Interviewer: The target is lysozyme from Alteromonadaceae, and we begin with a small designed binder.
Target sequence: MKYTKLFQQIEHHEGRRYEPYKCSRGYWTIGVGRNLDTTGLSKQESIEIFGEIVPKSEYVSRLKAKPLNDNQIDMLLREDVSTAEDGCYSLVMMGVLNDARKAVLINMAFQMGINGLSKFTNTLVYISLEQYEQASEEMLDSKWHREDSPTRALEMSEQMKTGEWQ
Starting binder, the first reference: MTREELEREFHREVIKIFEKAAASYIKSGDDEEEAEIRLAAAFKEAEKIAGEYVKNGGDPRQVDVFLRNFQLLIELLRKKR

Predicted starting complex, target first:
Amino acid sequence: MKYTKLFQQIEHHEGRRYEPYKCSRGYWTIGVGRNLDTTGLSKQESIEIFGEIVPKSEYVSRLKAKPLNDNQIDMLLREDVSTAEDGCYSLVMMGVLNDARKAVLINMAFQMGINGLSKFTNTLVYISLEQYEQASEEMLDSKWHREDSPTRALEMSEQMKTGEWQ
Amino acid sequence: MTREELEREFHREVIKIFEKAAASYIKSGDDEEEAEIRLAAAFKEAEKIAGEYVKNGGDPRQVDVFLRNFQLLIELLRKKR
Repeated sequence: MKYTKLFQQIEHHEGRRYEPYKCSRGYWTIGVGRNLDTTGLSKQESIEIFGEIVPKSEYVSRLKAKPLNDNQIDMLLREDVSTAEDGCYSLVMMGVLNDARKAVLINMAFQMGINGLSKFTNTLVYISLEQYEQASEEMLDSKWHREDSPTRALEMSEQMKTGEWQ
Repeated sequence: MTREELEREFHREVIKIFEKAAASYIKSGDDEEEAEIRLAAAFKEAEKIAGEYVKNGGDPRQVDVFLRNFQLLIELLRKKR
């Protein structure tokens, strides 16, 4: 997998923030799309960031006082990409996709979670048939494209269709 | 046979079954009973190939993905009638 391109694409769509901010859905967020209210920080992540395990209620105040550095943001991004990729293996026979098409699915799972991706049933069927143009069309026939993230959906659909990095 | 070769071979068989099922279902035309008989036969063939894959050391998680996606294909084909 060409993880450098994948990370760049996710960061392009999610942004890179060193201090806590509220995402469009009102959740406290940091780094490259890490949701502090839902996902939070693992024990290992808390130790790497704070030097100790702290309660979730302290995350925002502590991170406002001492923002993340690039290494800490990259650590969170690697963990979130790993989780998204693992989830994709439960929905798609990933081994037959090239890296660009794998990255589309990982990008989607990163944004909407594995449960959200699982609802793209026609897309998943067409991917299984190696009918990538039809898969890309089904991706655009969605609330994701029409409302949530039109530009992201369009770019990812083109990458699915062509198998080339956008 | 390596695990990677086993996985690639399994995927090739999966695509053949998907394509065969779709073609058979379309060939049934408006005969809904014939279409369902052909889909049931295709699903049984899919289960047999999945069983052989696991028997040869294949990853059962891949079988779950395959069978779920095959069921989604069935649903897609039914909607297109």
Every structure and every verdict on binding here is inferred by computation; nothing has been measured. In the first mutant, binder residue Asn69, on helix 3, undergoes the replacement Asn69→Thr. How does it fare?

Designer: It is predicted to bind worse than the reference. Asn69 hydrogen-bonds through its side chain to the backbone of the target's Leu91 and also to target Ser128. Thr69 makes neither bond and rests against target Met93 instead. Threonine is polar too, but shorter, so it probably cannot replace what asparagine's amide offers here. New contacts from binder Arg61 and Gln62 to the target don't make up the difference. The reference stays as it was.

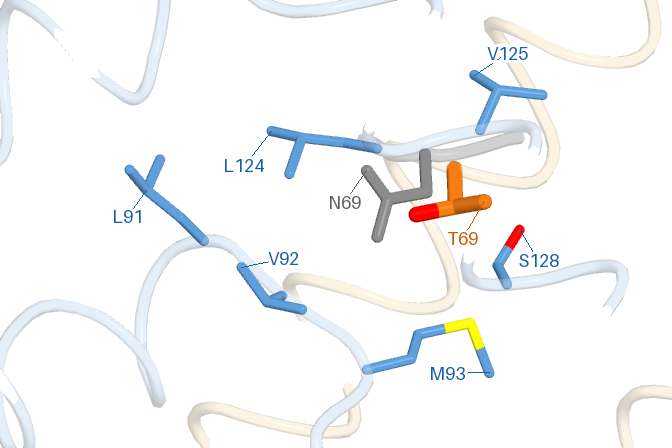
Asn69→Thr in close-up, with the old side chain in gray, the new one in orange and target residues including Leu91, Met93 and Ser128 in blue. Only one of the repeated predictions is pictured each time, with dashes for its possible hydrogen bonds; the text goes by what most predictions agree on, which may be fewer bonds.

Interviewer: The next mutant carries two replacements, Val14→His on helix 1 and Asn69→Tyr on helix 3. What happens?

Designer: This one also comes out behind in the prediction. Val14 sits against target Met93, while His14 only grazes it. Tyr69 keeps the hydrogen bond to the backbone of Leu91 and spreads over Met93, Leu124, Val125 and Ser128, but it gives up the hydrogen bond to Ser128. A plausible reason is that polar histidine suits greasy Met93 less well than valine does. The two changes arrive together, so neither can be blamed alone, and the reference is kept.

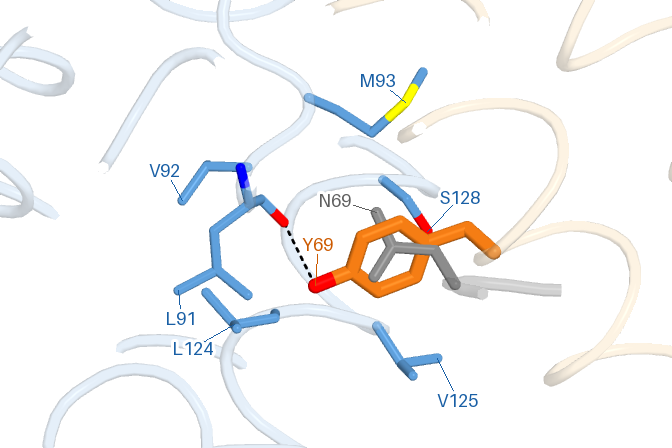
Asn69→Tyr in close-up, with target residues Leu91, Met93, Leu124, Val125 and Ser128 among those drawn.

Interviewer: Now Val65→Asn and Lys80→Leu, both on helix 3. How does that mutant compare with the reference?

Designer: It is predicted to bind far worse. In the reference, Val65 nestles among target residues Ser90, Leu91, Val92 and Met93, and Lys80 hydrogen-bonds to target Tyr126. With both replaced, the model finds no placement it trusts, so there are no new contacts to read. Asparagine puts a polar group where valine met a largely greasy surface, and leucine cannot form a side-chain hydrogen bond; either could contribute. The reference does not change.

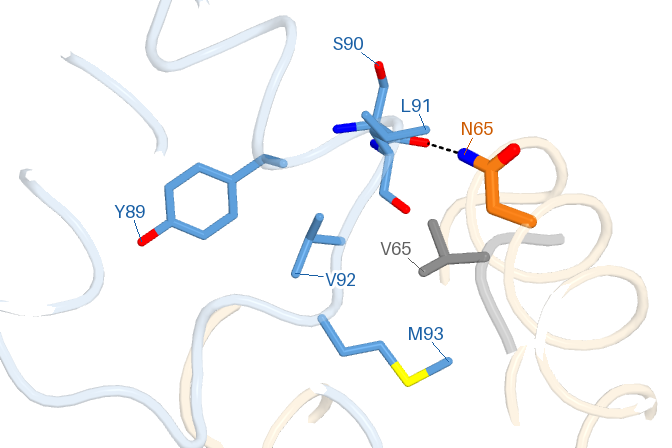
Val65→Asn in close-up, alongside target residues Tyr89, Ser90, Leu91, Val92 and Met93.

Interviewer: Suppose Val65 is changed by itself, as Val65→Ser. What does the prediction say?

Designer: Affinity is expected to fall sharply. Serine is smaller than valine and polar, and once again the binder has no reliable predicted position on the target. Here the loss does belong to position 65. The likely reason is that serine gives up the greasy surface valine offers to Leu91, Val92 and Met93. The reference still has Val65.

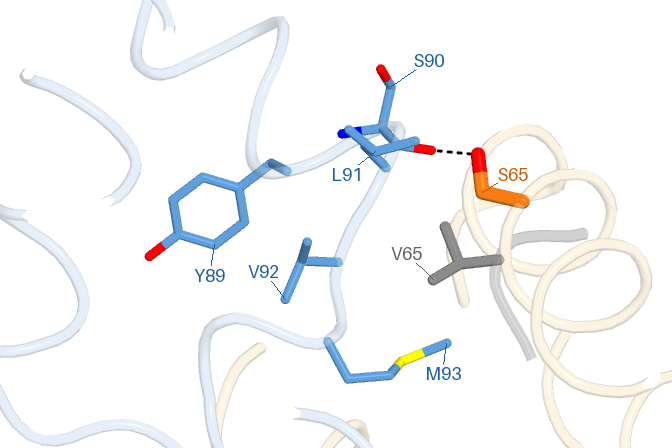
Val65→Ser in close-up, with target residues Ser90, Leu91, Val92 and Met93 among those shown.

Interviewer: Next come His11→Tyr on helix 1 and Asn69→Tyr on helix 3, in one mutant. Where does it land?

Designer: Far behind the reference in the prediction. His11 lies against target Met93 and Val96, and Asn69 holds the Leu91 backbone and Ser128. The mutant has no dependable modelled pose, so the fate of those contacts is unknown. Two bulky aromatic rings may be hard to fit at once, but that is a guess, and the pair cannot be separated. The reference remains in place.

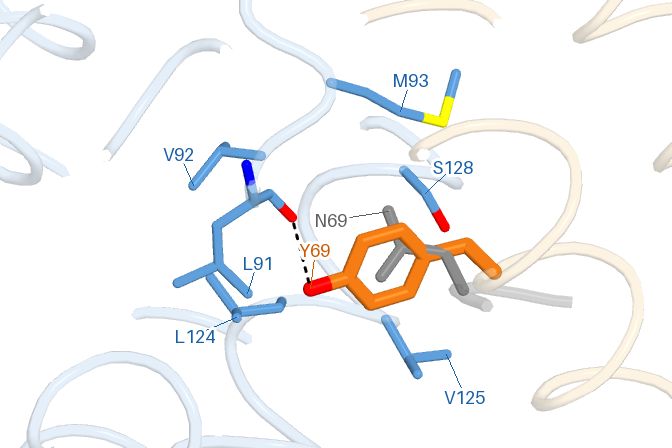
Asn69→Tyr in close-up, from the mutant that also carries His11→Tyr, with Leu91, Met93 and Ser128 among the target residues.

Interviewer: What about a quieter replacement, Leu73→Ile on helix 3?

Designer: It is predicted to bind far worse. Leu73 rests against target Val125, and Ile73 keeps that contact and even adds target Leu129. Elsewhere, though, binder Val14 leaves Met93, Phe18 leaves Ser128, and Asn69 loses its hydrogen bond to the Leu91 backbone. Leucine and isoleucine match in size and polarity, so neither property explains the drop; the losses elsewhere may account for part of it. The reference keeps Leu73.

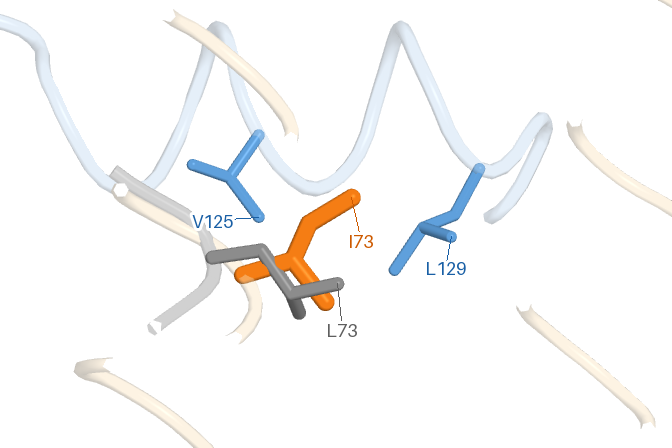
Leu73→Ile in close-up, beside target residues Val125 and Leu129.

Interviewer: And Gln62→Arg, also on helix 3?

Designer: This mutant is expected to have greatly reduced affinity. Gln62 has only light contact with target Tyr89 and Met93 in the reference, yet with Arg62 the model no longer settles on a trustworthy pose. Arginine is larger and positively charged, and one or both of those traits may be unwelcome here, though the contacts can't show which. Gln62 stays in the reference.

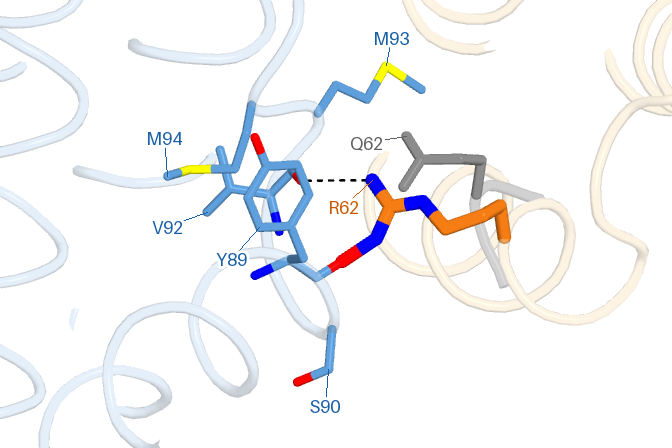
Gln62→Arg in close-up, with target residues Tyr89, Ser90, Val92, Met93 and Met94.

Interviewer: The following mutant pairs Glu13→Lys on helix 1 with Leu76→Phe on helix 3. How does it do?

Designer: It comes out far ahead in the prediction, and both replacements carry forward into a new reference. Leu76 touches target Val125 and Tyr126; Phe76 holds both and reaches Asn122 as well. The larger aromatic side chain probably covers more of the target. Position 13 has no steady target contact before or after, so the contacts don't say whether Lys13 helps. Some helix 1 contacts are lost, including those of His11 and Val14 with Met93, so the gain is not simply a matter of more contacts everywhere.

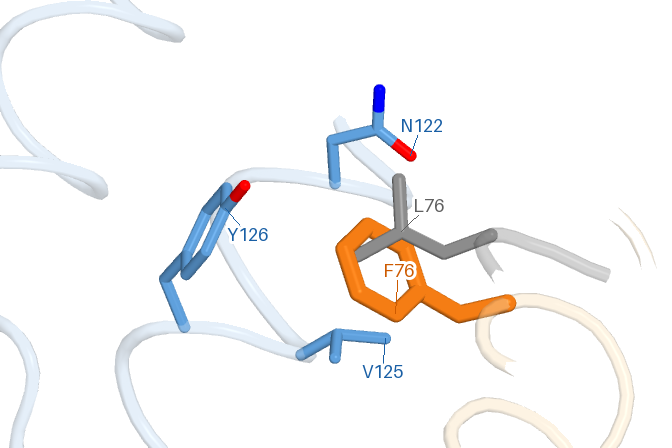
Leu76→Phe in close-up, with target residues Asn122, Val125 and Tyr126.

Interviewer: From that new reference, try Phe18→Trp and Glu19→Phe, neighbors on helix 1. What follows?

Designer: A much weaker binder, according to the prediction. Phe18 lies against target Ser128; Trp18 keeps that and adds Met93. Position 19 brushes target Leu129 whether it is glutamate or phenylalanine. Asn69 gains a hydrogen bond to Ser128, while Gln62 loses one to the backbone of Tyr89. These contacts don't explain so large a drop, and the two replacements can't be told apart. The reference holds.

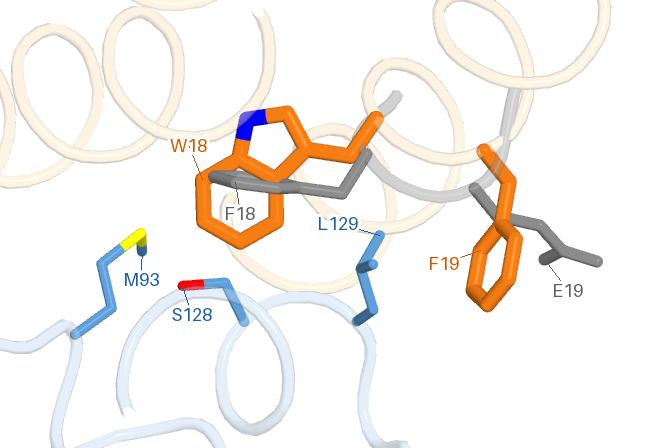
Phe18→Trp and Glu19→Phe in close-up, near target residues Met93, Ser128 and Leu129.

Interviewer: Then Ile15→Val on helix 1 with Phe66→Leu on helix 3?

Designer: That mutant is predicted to bind worse. Ile15 touches target Val96 and Glu130, whereas Val15 meets Leu129 instead. Position 66 stays against Met93 with either side chain. The whole binder shifts on the target, and Phe18 and Val65 lose contacts with Ser128 and Met93 respectively. Both new side chains are smaller, so they may fill the interface less fully, but their shares are unresolved. Ile15 and Phe66 remain in the reference.

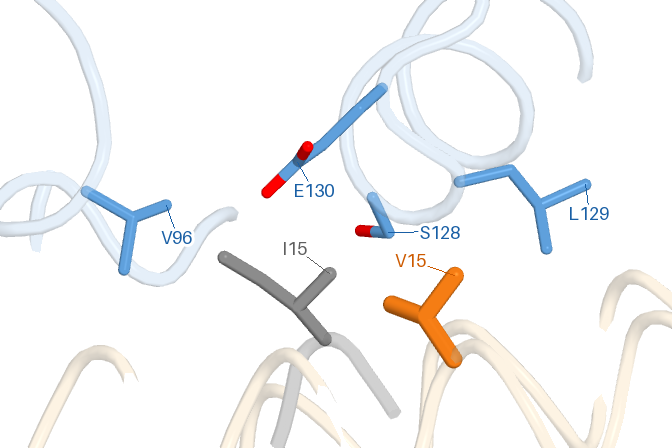
Ile15→Val in close-up, with target residues Val96, Ser128, Leu129 and Glu130.

Interviewer: Two helix 3 positions come back together, as Leu73→Tyr and Phe76→Trp. What is the result?

Designer: The prediction puts it far behind the reference. Tyr73 still rests against Leu129, as Leu73 does. Phe76, by contrast, contacts Asn122, Val125 and Tyr126, and Trp76 keeps only a faint touch on Tyr126. Asn69 also loses its hydrogen bond to the Leu91 backbone. Tryptophan is aromatic like phenylalanine but larger, so it may not fit the same space; with Tyr73 present too, that stays tentative. The reference is unchanged.

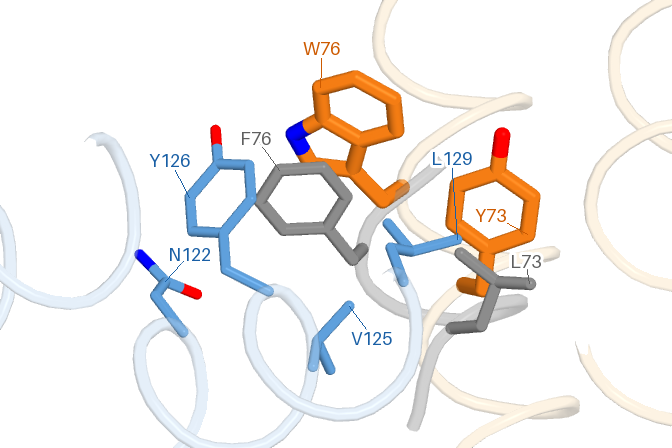
Leu73→Tyr and Phe76→Trp in close-up, with target residues Asn122, Val125, Tyr126 and Leu129.

Interviewer: Away from those helices, Asp59→Ser falls in a loop. Does it matter?

Designer: It does in the prediction: this mutant is expected to lose a great deal of affinity. Asp59 has no steady contact with the target, yet with Ser59 the model offers no pose worth trusting. The replacement removes a negative charge, but the contacts don't explain why that should cost so much. Asp59 stays in the reference.

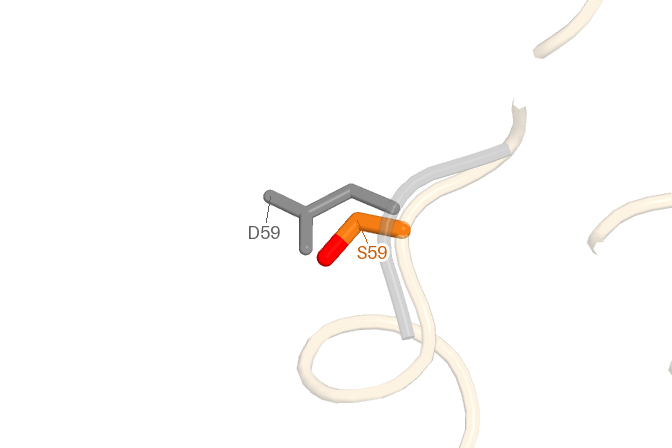
Asp59→Ser in close-up, laid onto the earlier design's pose, with no target residue near enough to be drawn.

Interviewer: Now His11→Phe on helix 1 and Asn69→Leu on helix 3. How does this pair compare?

Designer: It is predicted to bind far worse. Phe11 keeps His11's contacts with target Gly95 and Val96 and adds Met93. Leu69 also lies against Met93, but the hydrogen bond from Asn69 to the Leu91 backbone is gone. Leucine's side chain cannot hydrogen-bond, which is a likely part of the cost, though Phe11 may share the blame. The reference keeps His11 and Asn69.

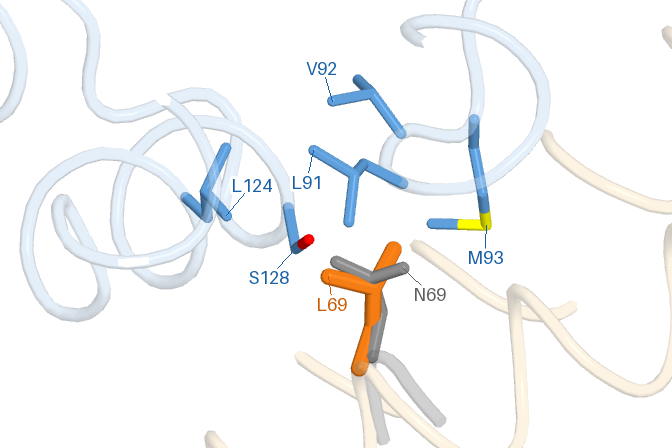
Asn69→Leu in close-up, with target residues Leu91, Met93 and Ser128 among those drawn.

Interviewer: And Lys44→Ala, on helix 2?

Designer: It comes out level with the reference in the prediction. Neither Lys44 nor Ala44 has a steady contact with the target, so removing a long, charged side chain probably takes nothing from the interface. With no gain to carry forward, the reference keeps Lys44.

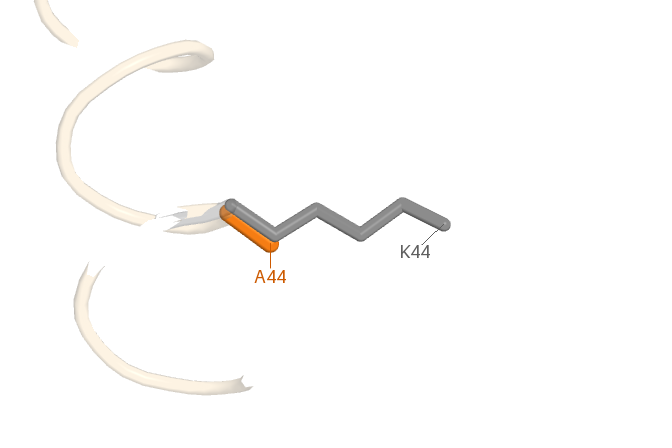
Lys44→Ala in close-up, where no target residue is near enough to be drawn.

Interviewer: Next, Phe18→Arg on helix 1 together with Phe76→His on helix 3?

Designer: This mutant is expected to bind far more weakly. In the reference, Phe18 sits against Ser128, and Phe76 against Asn122, Val125 and Tyr126. With both replaced, no believable pose emerges. Arginine brings charge and histidine is smaller and more polar than phenylalanine, so the loss of greasy surface is a reasonable suspect, but the prediction can't divide it between the two. Both phenylalanines stay.

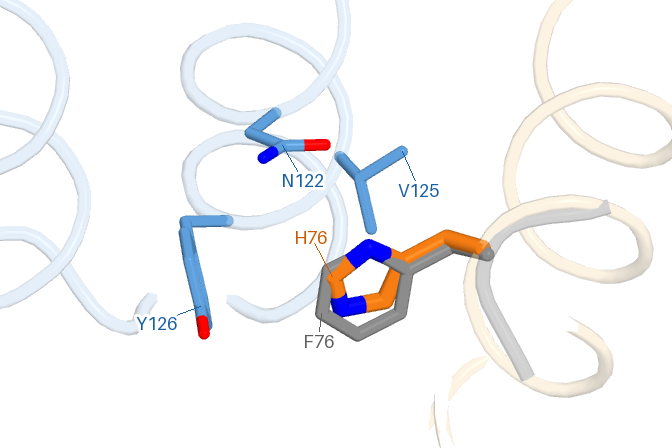
Phe76→His in close-up, laid onto the earlier design's pose, with target residues Asn122, Val125 and Tyr126.

Interviewer: What of Glu19→Gln, on helix 1?

Designer: It is predicted to bind better, and it becomes the reference. Glu19 merely brushes target Leu129. Gln19 lies firmly against it, hydrogen-bonds through its side chain to the Leu129 backbone, and forms another hydrogen bond with target Glu130. Glutamine has no charge, so it probably avoids the repulsion that glutamate would feel near Glu130.

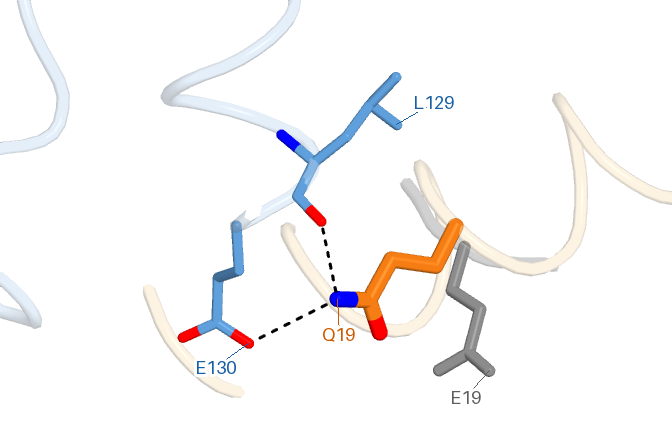
Glu19→Gln in close-up, with target residues Leu129 and Glu130.

Interviewer: That was the last mutant. Which design stands at the end?

Designer: The last reference, which differs from the start by Glu13→Lys, Leu76→Phe and Glu19→Gln, and is predicted to bind far better than it.
Final design: MTREELEREFHRKVIKIFQKAAASYIKSGDDEEEAEIRLAAAFKEAEKIAGEYVKNGGDPRQVDVFLRNFQLLIEFLRKKR

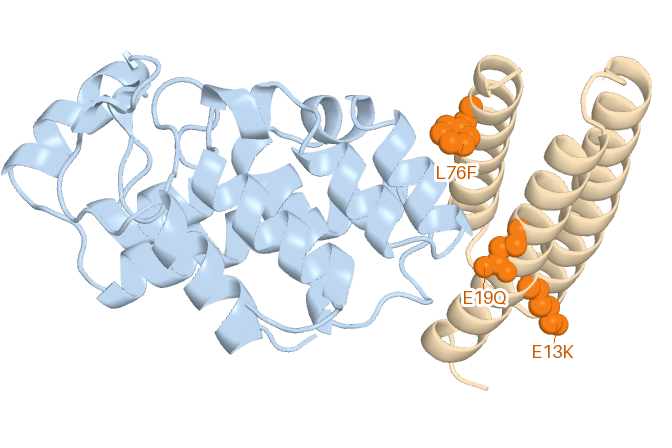
The whole final complex, with the target in pale blue, the binder in pale orange and the side chains that differ from the start as orange spheres.

Interviewer: So what does this target want from a binder?

Designer: The predictions favor two helices, 1 and 3, gripping the stretch from Tyr89 to Val96 and the helix residues from Ser118 to Leu129, with Glu130 at the edge. Position 65 wants a greasy side chain: valine works, and serine alone is enough to ruin the prediction. Position 69 wants asparagine, for its hydrogen bond to the Leu91 backbone. Threonine alone is worse there, and tyrosine and leucine fail in company with other changes.

Position 76 favors phenylalanine over leucine, though Lys13 arrived with it; tryptophan and histidine do poorly, each alongside another replacement. Position 73 wants leucine, since even isoleucine alone costs a lot. Position 19 favors neutral, hydrogen-bonding glutamine beside Glu130, and position 62 should keep glutamine rather than arginine. Phe18 and Ile15 look worth keeping, but their replacements were only tried in pairs.

What to avoid, then, is polarity at position 65, losing the hydrogen bond at 69, and assuming that a residue far from the target is free to change. Lys44 appears to be, but Asp59 does not, and the contacts don't tell us why.